# Fitting a helical minibinder to a Rieske domain

A surface made largely of loops poses a mixed chemical problem: greasy side chains need covering, while charges and exposed backbone groups need polar partners or water. The target, a Rieske domain-containing protein from a Verrucomicrobiales bacterium, presents such a site to a 63-residue minibinder.

Target sequence: MKKALLTSLLALMITSCANDSQPDRWRFSDPLEVRAFRMNWEDKVSFDRILNPDGSLNATRIPEAGIILTGKQVAKLKAAVTGTHPKRPVVDCFWPHHAFVFYNGSEEIVGQINICFLCSNHSHSGEPSGLAGSWDFDELAELVTNIGLPIQNSNWK

Starting binder: MDEYFEKMPEILYKYIEEGNDKEGANKLAKDFQKTYFAAKTDEEKKKAFDDFLKEYDKLKKSQ

Predicted starting complex, target first:
Amino acid sequence: MKKALLTSLLALMITSCANDSQPDRWRFSDPLEVRAFRMNWEDKVSFDRILNPDGSLNATRIPEAGIILTGKQVAKLKAAVTGTHPKRPVVDCFWPHHAFVFYNGSEEIVGQINICFLCSNHSHSGEPSGLAGSWDFDELAELVTNIGLPIQNSNWK
Amino acid sequence: MDEYFEKMPEILYKYIEEGNDKEGANKLAKDFQKTYFAAKTDEEKKKAFDDFLKEYDKLKKSQ
């Protein structure tokens, strides 16, 4: 009886600690903060990601601090990169000009998304996990325009 | 923005959508991107694109 009560209390504490795994810490339903950037635009350089290997943000980024997405903009991003979407032809090139950076409540970067509208191609690392294999690039294009970072490539509509 | 690089995926999308050799197209895209960004002048970038067009013509003929 005493061991059973202690075990139940420890099970409750273990259940609380089990939330530390946070396998769905970011599901776009409760993002801590998402910032958008443009990159690679002015310098004719070919960086392949917004987050450098040393953990700093890419120096070609504009604006320097990024643009914090509104709740509606985060919902649009989530809809574009999750679920089922029509497959768009992909050319195996990658020169991203747009990126999203995900921050936790301690201002730590926990993930990145990089978008190449030219190539209809993307990359990501960290959170969120479980993203779709095919993304809605038309919705992403509308989103980055709405954020104030319009696509400037001539072959995108 | 850079009109040469933009034209490469536009050309290859149509080629892939027509049901042609996707693997060949993707290899060509990778090769072009490598040479294009190694180029240091506009003339070298144009040459990289002209070479891409020659390789694309060969790819089409191999179909």
């Amino acid at each position: 009886m005493k061991k059973a009560l202690l075990t139940s209390l420890l099970a409750l504490m273990i259940t609380s600690c089990a939330n530390d795994s946070q396998p769905d810490r970011w599901r776009f339903s409760d993002p801590l903060e998402v910032r958008a950037f443009r990159m690679n635009w002015e310098d004719k350089v070919s960086f392949d990601r917004i987050l450098n290997p040393d953990g700093s943000l890419n120096a070609t980024r504009i604006p320097e601090a990024g643009i914090i997405l509104t709740g509606k903009q985060v919902a649009k991003l989530k809809a574009a990169v999750t679920g089922t979407h029509p497959k768009r032809p992909v050319v195996d090139c990658f020169w991203p000009h747009h990126a999203f950076v995900f921050y936790n409540g301690s201002e730590e970067i926990v993930g990145q998304i990089n978008i190449c509208f030219l190539c209809s191609n993307h990359s990501h690392s960290g959170e969120p996990s479980g993203l779709a294999g095919s993304w809605d690039f038309d919705e992403l294009a509308e989103l980055v325009t709405n954020i104030g970072l319009p696509i400037q490539n001539s072959n995108w509509k | 923005m850079d009109e040469y690089f933009e034209k490469m995926p536009e050309i290859l999308y149509k080629y892939i959508e027509e049901g042609n050799d996707k693997e060949g197209a993707n290899k060509l895209a990778k090769d072009f991107q490598k040479t294009y960004f190694a180029a240091k002048t506009d003339e070298e970038k144009k040459k990289a694109f002209d070479d891409f067009l020659k390789e694309y013509d060969k790819l089409k003929k191999s179909q």

All structures and outcomes here are computed, with the interface assessed in models and nothing measured. Each trial makes substitutions in the parent sequence, the best design up to that point, and is compared with it.

## Trial 1: F5L/A29I/K30L

What do three aliphatic substitutions do?

Prediction: Affinity is far lower. In the parent, Phe5 of helix 1 rests on target Trp95 and Leu118. In helix 2, Ala29 grazes target Val91 and Asp92, and Lys30 forms a salt bridge with Asp92. The variant has no reliable pose, so the lost ring, added bulk and missing charge are all suspects.

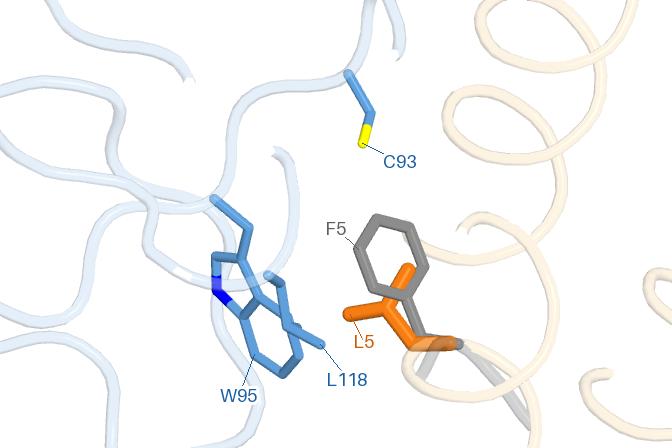
F5L (old side chain gray, new orange) is overlaid on the parent's pose beside target Cys93, Trp95 and Leu118 (blue). Only one of the repeated predictions is pictured each time, with dashes for its possible hydrogen bonds; some don't hold up in repeat predictions, and the text doesn't count them.

## Trial 2: M8R

Can arginine replace a methionine in helix 1?

Prediction: The substitution is severely damaging. Met8 lies against target Cys93, and with Arg8 no convincing complex emerges. A charged group probably suits this nonpolar contact poorly.

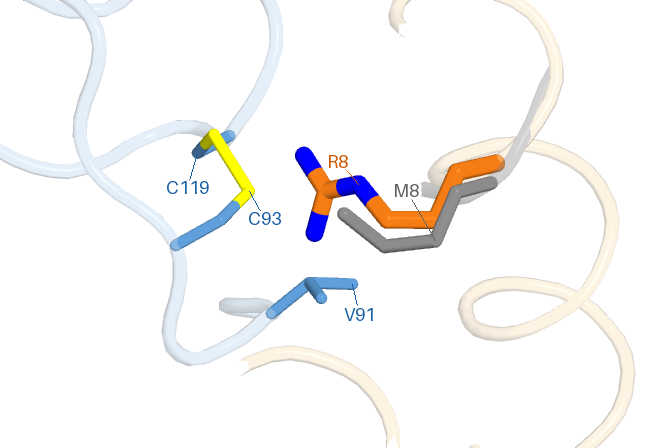
M8R is overlaid on the parent's pose near target Val91, Cys93 and Cys119.

## Trial 3: M1N/E10Q/K30R

How do two amides and an arginine fare?

Prediction: Affinity is higher, and this becomes the parent sequence. Gln10 in helix 1 hydrogen-bonds to target Asn155, which Glu10 only brushed. Arg30 preserves the salt bridge with target Asp92. The terminal residue stays peripheral, shifting from target Asn153 toward Asp43, while binder Asp2 gains contact with target Trp95. No one substitution can be credited.

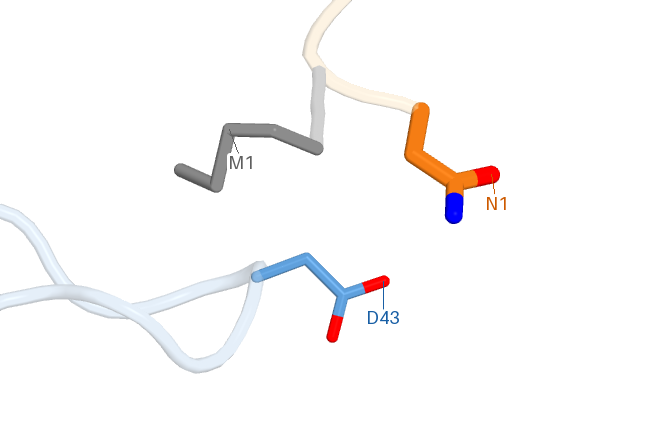
M1N is shown near target Asp43, with the old binder overlaid on the new pose.

## Trial 4: R30Y/K45Q

What follows from neutralizing two positive charges?

Prediction: Affinity falls sharply, and the binder's placement becomes uncertain. Gln45 removes a helix 3 charge near target Lys44, which should ease repulsion. Tyr30 cannot form a salt bridge with target Asp92, making it the likelier cause.

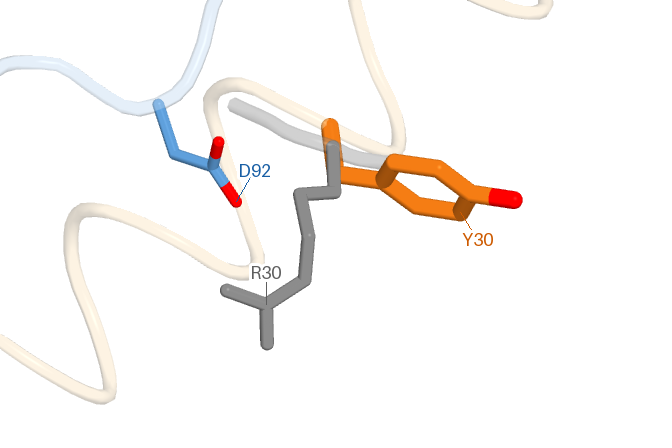
R30Y is shown with target Asp92.

## Trial 5: F37Y/D42A

What if one side chain gains a hydroxyl and another loses its carboxylate?

Prediction: The pair is highly damaging. In the parent, Phe37 of helix 2 contacts target Ser46 and Trp95, and Asp42 of helix 3 pairs with target Lys44. Either a poorly accommodated hydroxyl or the lost salt bridge could matter, but the variant gives no trustworthy pose to inspect.

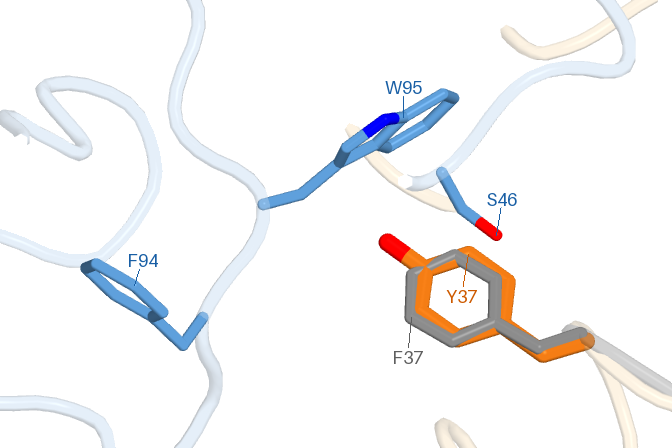
F37Y is overlaid on the parent's pose beside target Ser46, Phe94 and Trp95.

## Trial 6: F5W/D42L

How does a larger ring combine with leucine in helix 3?

Prediction: Affinity is much lower. Trp5 keeps the contacts with target Cys93 and Trp95 and adds Leu118, but Leu42 gives up the salt bridge to target Lys44. Binder Asp2, Gln33 and Phe37 also lose packing, suggesting that a local gain comes with a poorer overall fit.

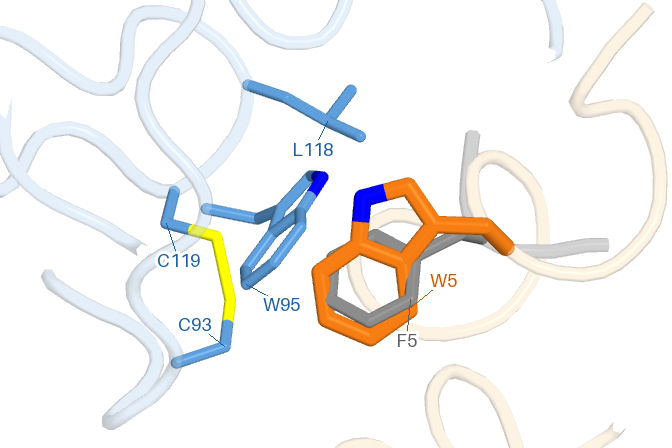
F5W is shown among target Cys93, Trp95, Leu118 and Cys119.

## Trial 7: Q10P/K45E

What do a proline and a charge reversal do together?

Prediction: They are tolerated, with affinity about unchanged, and the parent stays. Pro10 loses the hydrogen bond to target Asn155. Glu45 forms a salt bridge with target Lys44, which also gains contacts from binder Tyr36, Phe37 and Ala39, but it sits near target Asp43, another acid. Gains and losses may cancel.

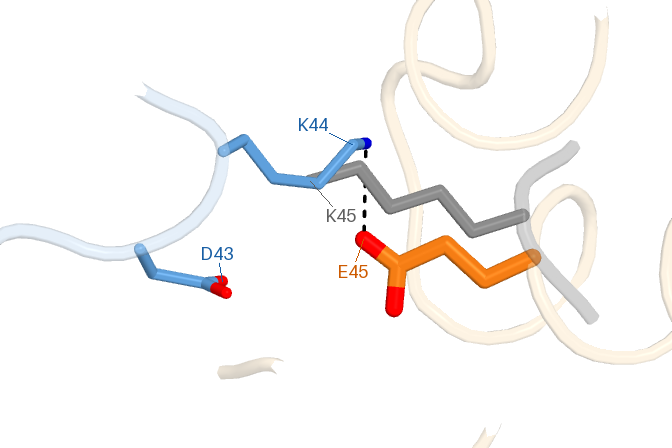
K45E is shown beside target Asp43 and Lys44.

## Trial 8: P9A

What happens when alanine replaces proline in helix 1?

Prediction: This is strongly advantageous, and Ala9 is carried forward. Pro9 presses against target Val91 and Leu118, whereas alanine only skims them, and binder Tyr13 gains packing against target Ser120. Contacts alone hardly explain so large a gain. Alanine restores a backbone NH and takes less room, which may help the helix settle against the target.

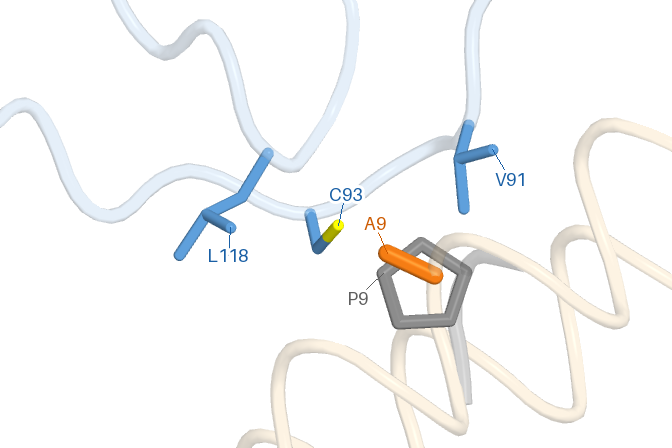
P9A is shown near target Val91, Cys93 and Leu118.

## Trial 9: L12I/E17A/R30K

What is the effect of two conservative swaps and a truncation?

Prediction: Affinity is lower. Ile12 in helix 1 still meets target Val91, and Lys30 still pairs with target Asp92. Ala17, however, scarcely reaches target Pro89, which Glu17 covered, and binder Tyr13 loses its packing on target Ser120. A looser helix 1 is one possible explanation.

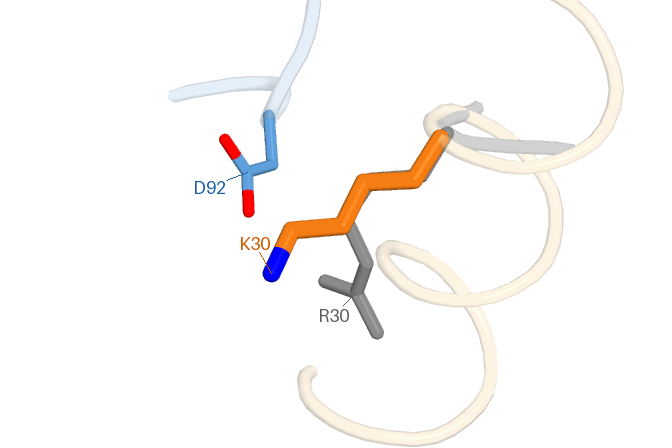
R30K is shown with target Asp92.

## Trial 10: L12A/F37L

Do smaller hydrophobic side chains serve as well?

Prediction: The combination is damaging. Ala12 retains contact with target Val91, and Leu37 with target Ser46 and Trp95, but each presumably covers less surface. Binder Asn26 picks up target Val91, while binder Glu6 loses target Asn153.

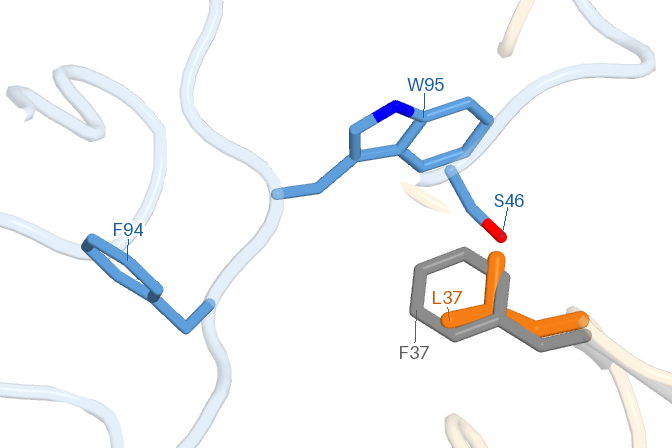
F37L is shown beside target Ser46, Phe94 and Trp95.

## Trial 11: I16M/Y36F

What comes of a more flexible side chain and one less hydroxyl?

Prediction: Affinity is essentially level, so neither is adopted here. Met16 in helix 1 extends the isoleucine's contact with target Pro89 to Val91. Phe36 in helix 2 lies on target Trp95 as tyrosine does. The loss of packing between binder Tyr13 and target Ser120 may offset the extra reach.

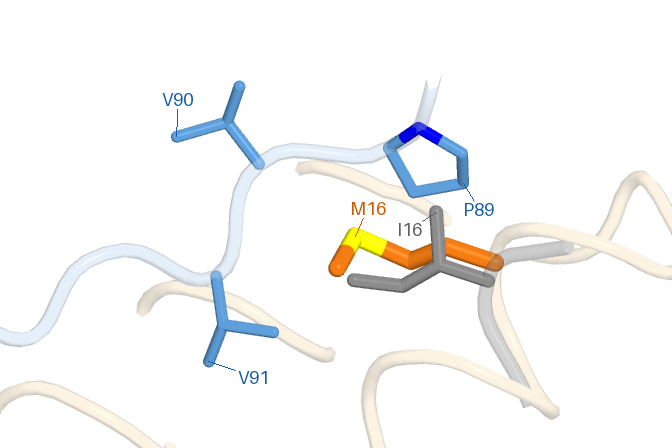
I16M is shown near target Pro89, Val90 and Val91.

## Trial 12: D2G/I16M

How does the same methionine fare alongside an N-terminal glycine?

Prediction: The pair is advantageous and enters the parent sequence. Asp2 touches target Trp95 but places a negative charge near target Asp43. Gly2 removes that charge and hydrogen-bonds to Asp43 through its backbone, and binder Tyr36 and Lys45 also engage this aspartate. Met16 again spans target Pro89 and Val91, while binder Glu17 leaves Pro89. Relief of repulsion is a plausible cause, though D2G is not tested alone.

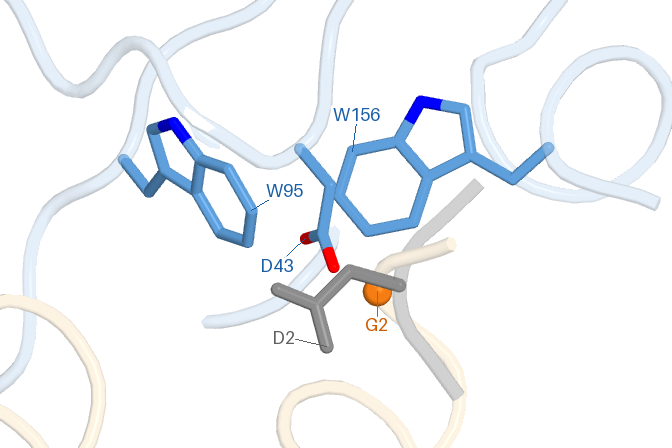
D2G is shown with target Asp43, Trp95 and Trp156.

## Trial 13: G2V/A9W/L12Y

What happens when three side chains grow?

Prediction: Affinity drops steeply, with no dependable pose. In the parent, Gly2 bonds to target Asp43, Ala9 sits lightly by target Val91, Cys93 and Leu118, and Leu12 rests on Val91. Crowding seems likely, particularly from tryptophan, but the three effects cannot be separated.

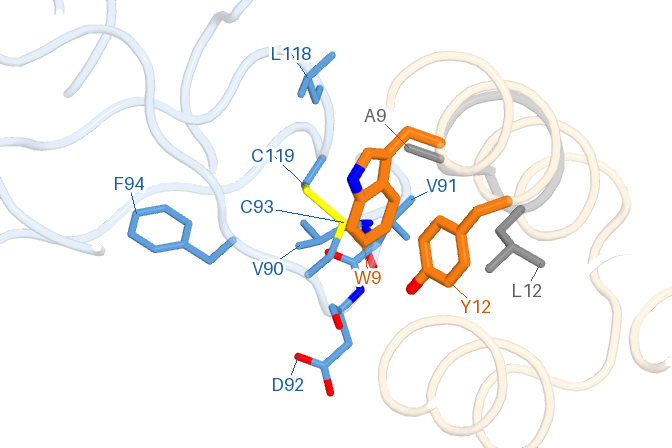
A9W and L12Y are overlaid on the parent's pose near target Val91, Cys93 and Leu118.

## Trial 14: A29R

Can helix 2 offer a second arginine near target Asp92?

Prediction: Doing so is very damaging. Ala29 makes only glancing contact with target Val91 and Asp92, and the arginine variant cannot be placed with confidence. The position may lack room despite the nearby opposite charge, which would also fit the result with Ile29 in trial 1.

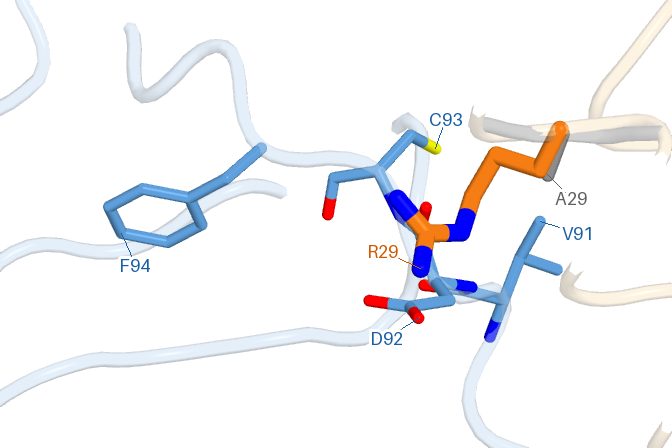
A29R is overlaid on the parent's pose beside target Val91, Asp92, Cys93 and Phe94.

## Trial 15: Q33A

What does trimming a helix 2 glutamine do?

Prediction: Affinity is lower. Gln33 lies against target Cys93 and hydrogen-bonds to the backbone of target Phe94. Alanine does neither, and binder Tyr13 also loses target Val91. This single substitution points to a real contribution from the glutamine in the model.

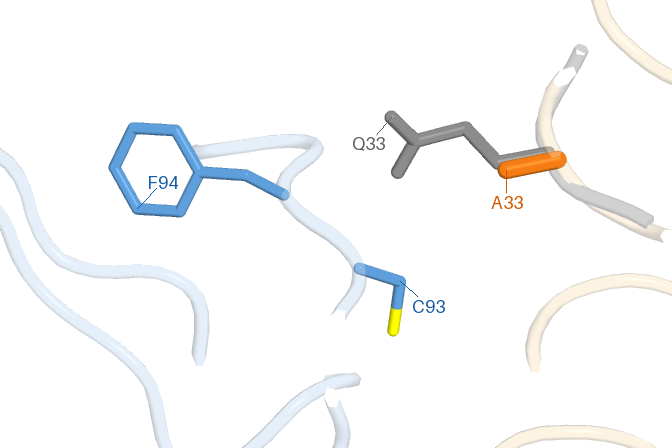
Q33A is shown near target Cys93 and Phe94.

## Trial 16: Q33M/F37V

How do methionine and valine serve on this face of helix 2?

Prediction: Together they are damaging. Met33 keeps the contact with target Cys93 but loses the hydrogen bond to Phe94, and Val37 falls short of target Ser46 and Trp95. New hydrogen bonds, from binder Tyr13 to target Arg88 and binder Asn26 to the target Val90 backbone, apparently fail to compensate.

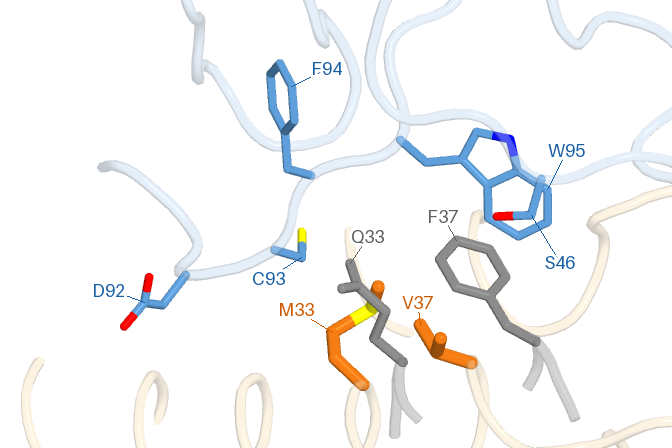
Q33M and F37V are shown with target Ser46, Cys93, Phe94 and Trp95.

## Trial 17: F5W/E6N

How does tryptophan fare with asparagine as its helix 1 neighbor?

Prediction: Affinity is far lower. Trp5 keeps target Cys93, Trp95 and Cys119 but loses Leu118. The shorter Asn6 holds target Leu118 but loses Asn153. Binder Ala9 gains target Leu118, while binder Tyr36 comes away from target Trp95. Both Trp5 variants suggest an oversized ring, although neither isolates it.

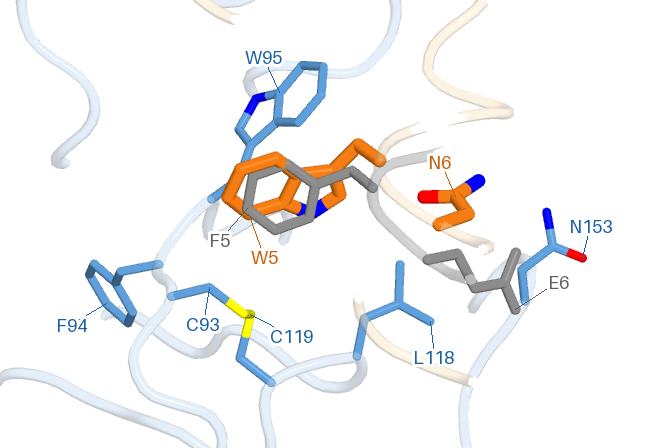
F5W and E6N are shown near target Cys93, Trp95, Leu118, Cys119 and Asn153.

## Trial 18: M16L

Can leucine stand in for this methionine?

Prediction: Leucine is tolerated with no clear change in affinity, and Met16 is retained. Both nonpolar side chains cover target Pro89 and Val91. Elsewhere, binder Ala29 gains packing on target Asp92 as binder Tyr13 loses target Val91.

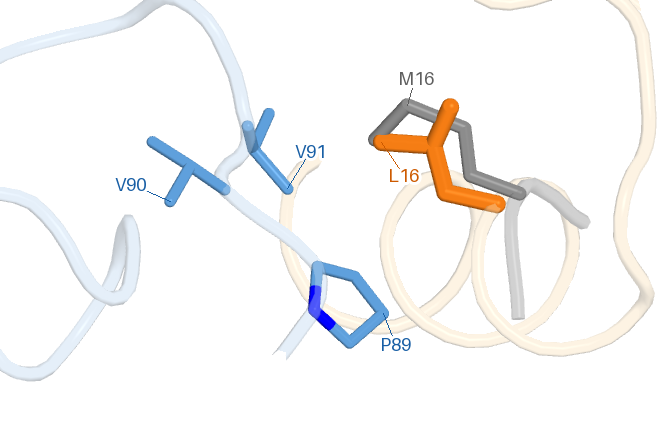
M16L is shown beside target Pro89, Val90 and Val91.

## The resulting design

The best design comes from trial 12 and carries M1N/D2G/P9A/E10Q/I16M/K30R. Its predicted affinity is far higher than that of the starting binder, and its interface is modelled with confidence.

Final binder: NGEYFEKMAQILYKYMEEGNDKEGANKLARDFQKTYFAAKTDEEKKKAFDDFLKEYDKLKKSQ

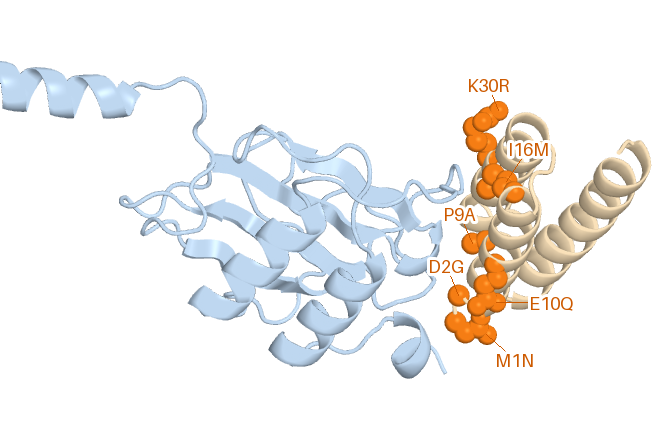
The final complex shows the target in pale blue, the binder in pale orange and side chains that differ from the start as orange spheres.

## What this target wants

Along helix 1, the predictions favor close nonpolar cover. Binder Phe5 and Met8 meet target Cys93, with the phenylalanine also reaching Trp95, Leu118 and Cys119, and binder Glu6 lies along target Leu118 and Asn153. Binder Leu12, Tyr13 and methionine or leucine at 16 cover the target's Pro89 and Val91 patch. Alanine at binder position 9 gives the clearest single gain.

On helix 2, they favor a small residue at 29, a positive charge at 30 alongside Asn26 for target Asp92, and Gln33 for the target Phe94 backbone. Aromatic rings at 36 and 37 cover target Trp95. Near target Asp43, the preferred design offers hydrogen-bond donors from binder Gly2, Tyr36 and Lys45.

The predictions argue most directly against arginine at binder positions 8 and 29, proline at 9 and alanine at 33. Combined substitutions also counsel caution about tryptophan at 5 or 9, an acid at 2, a neutral residue at 30, and replacing Phe37 or Asp42.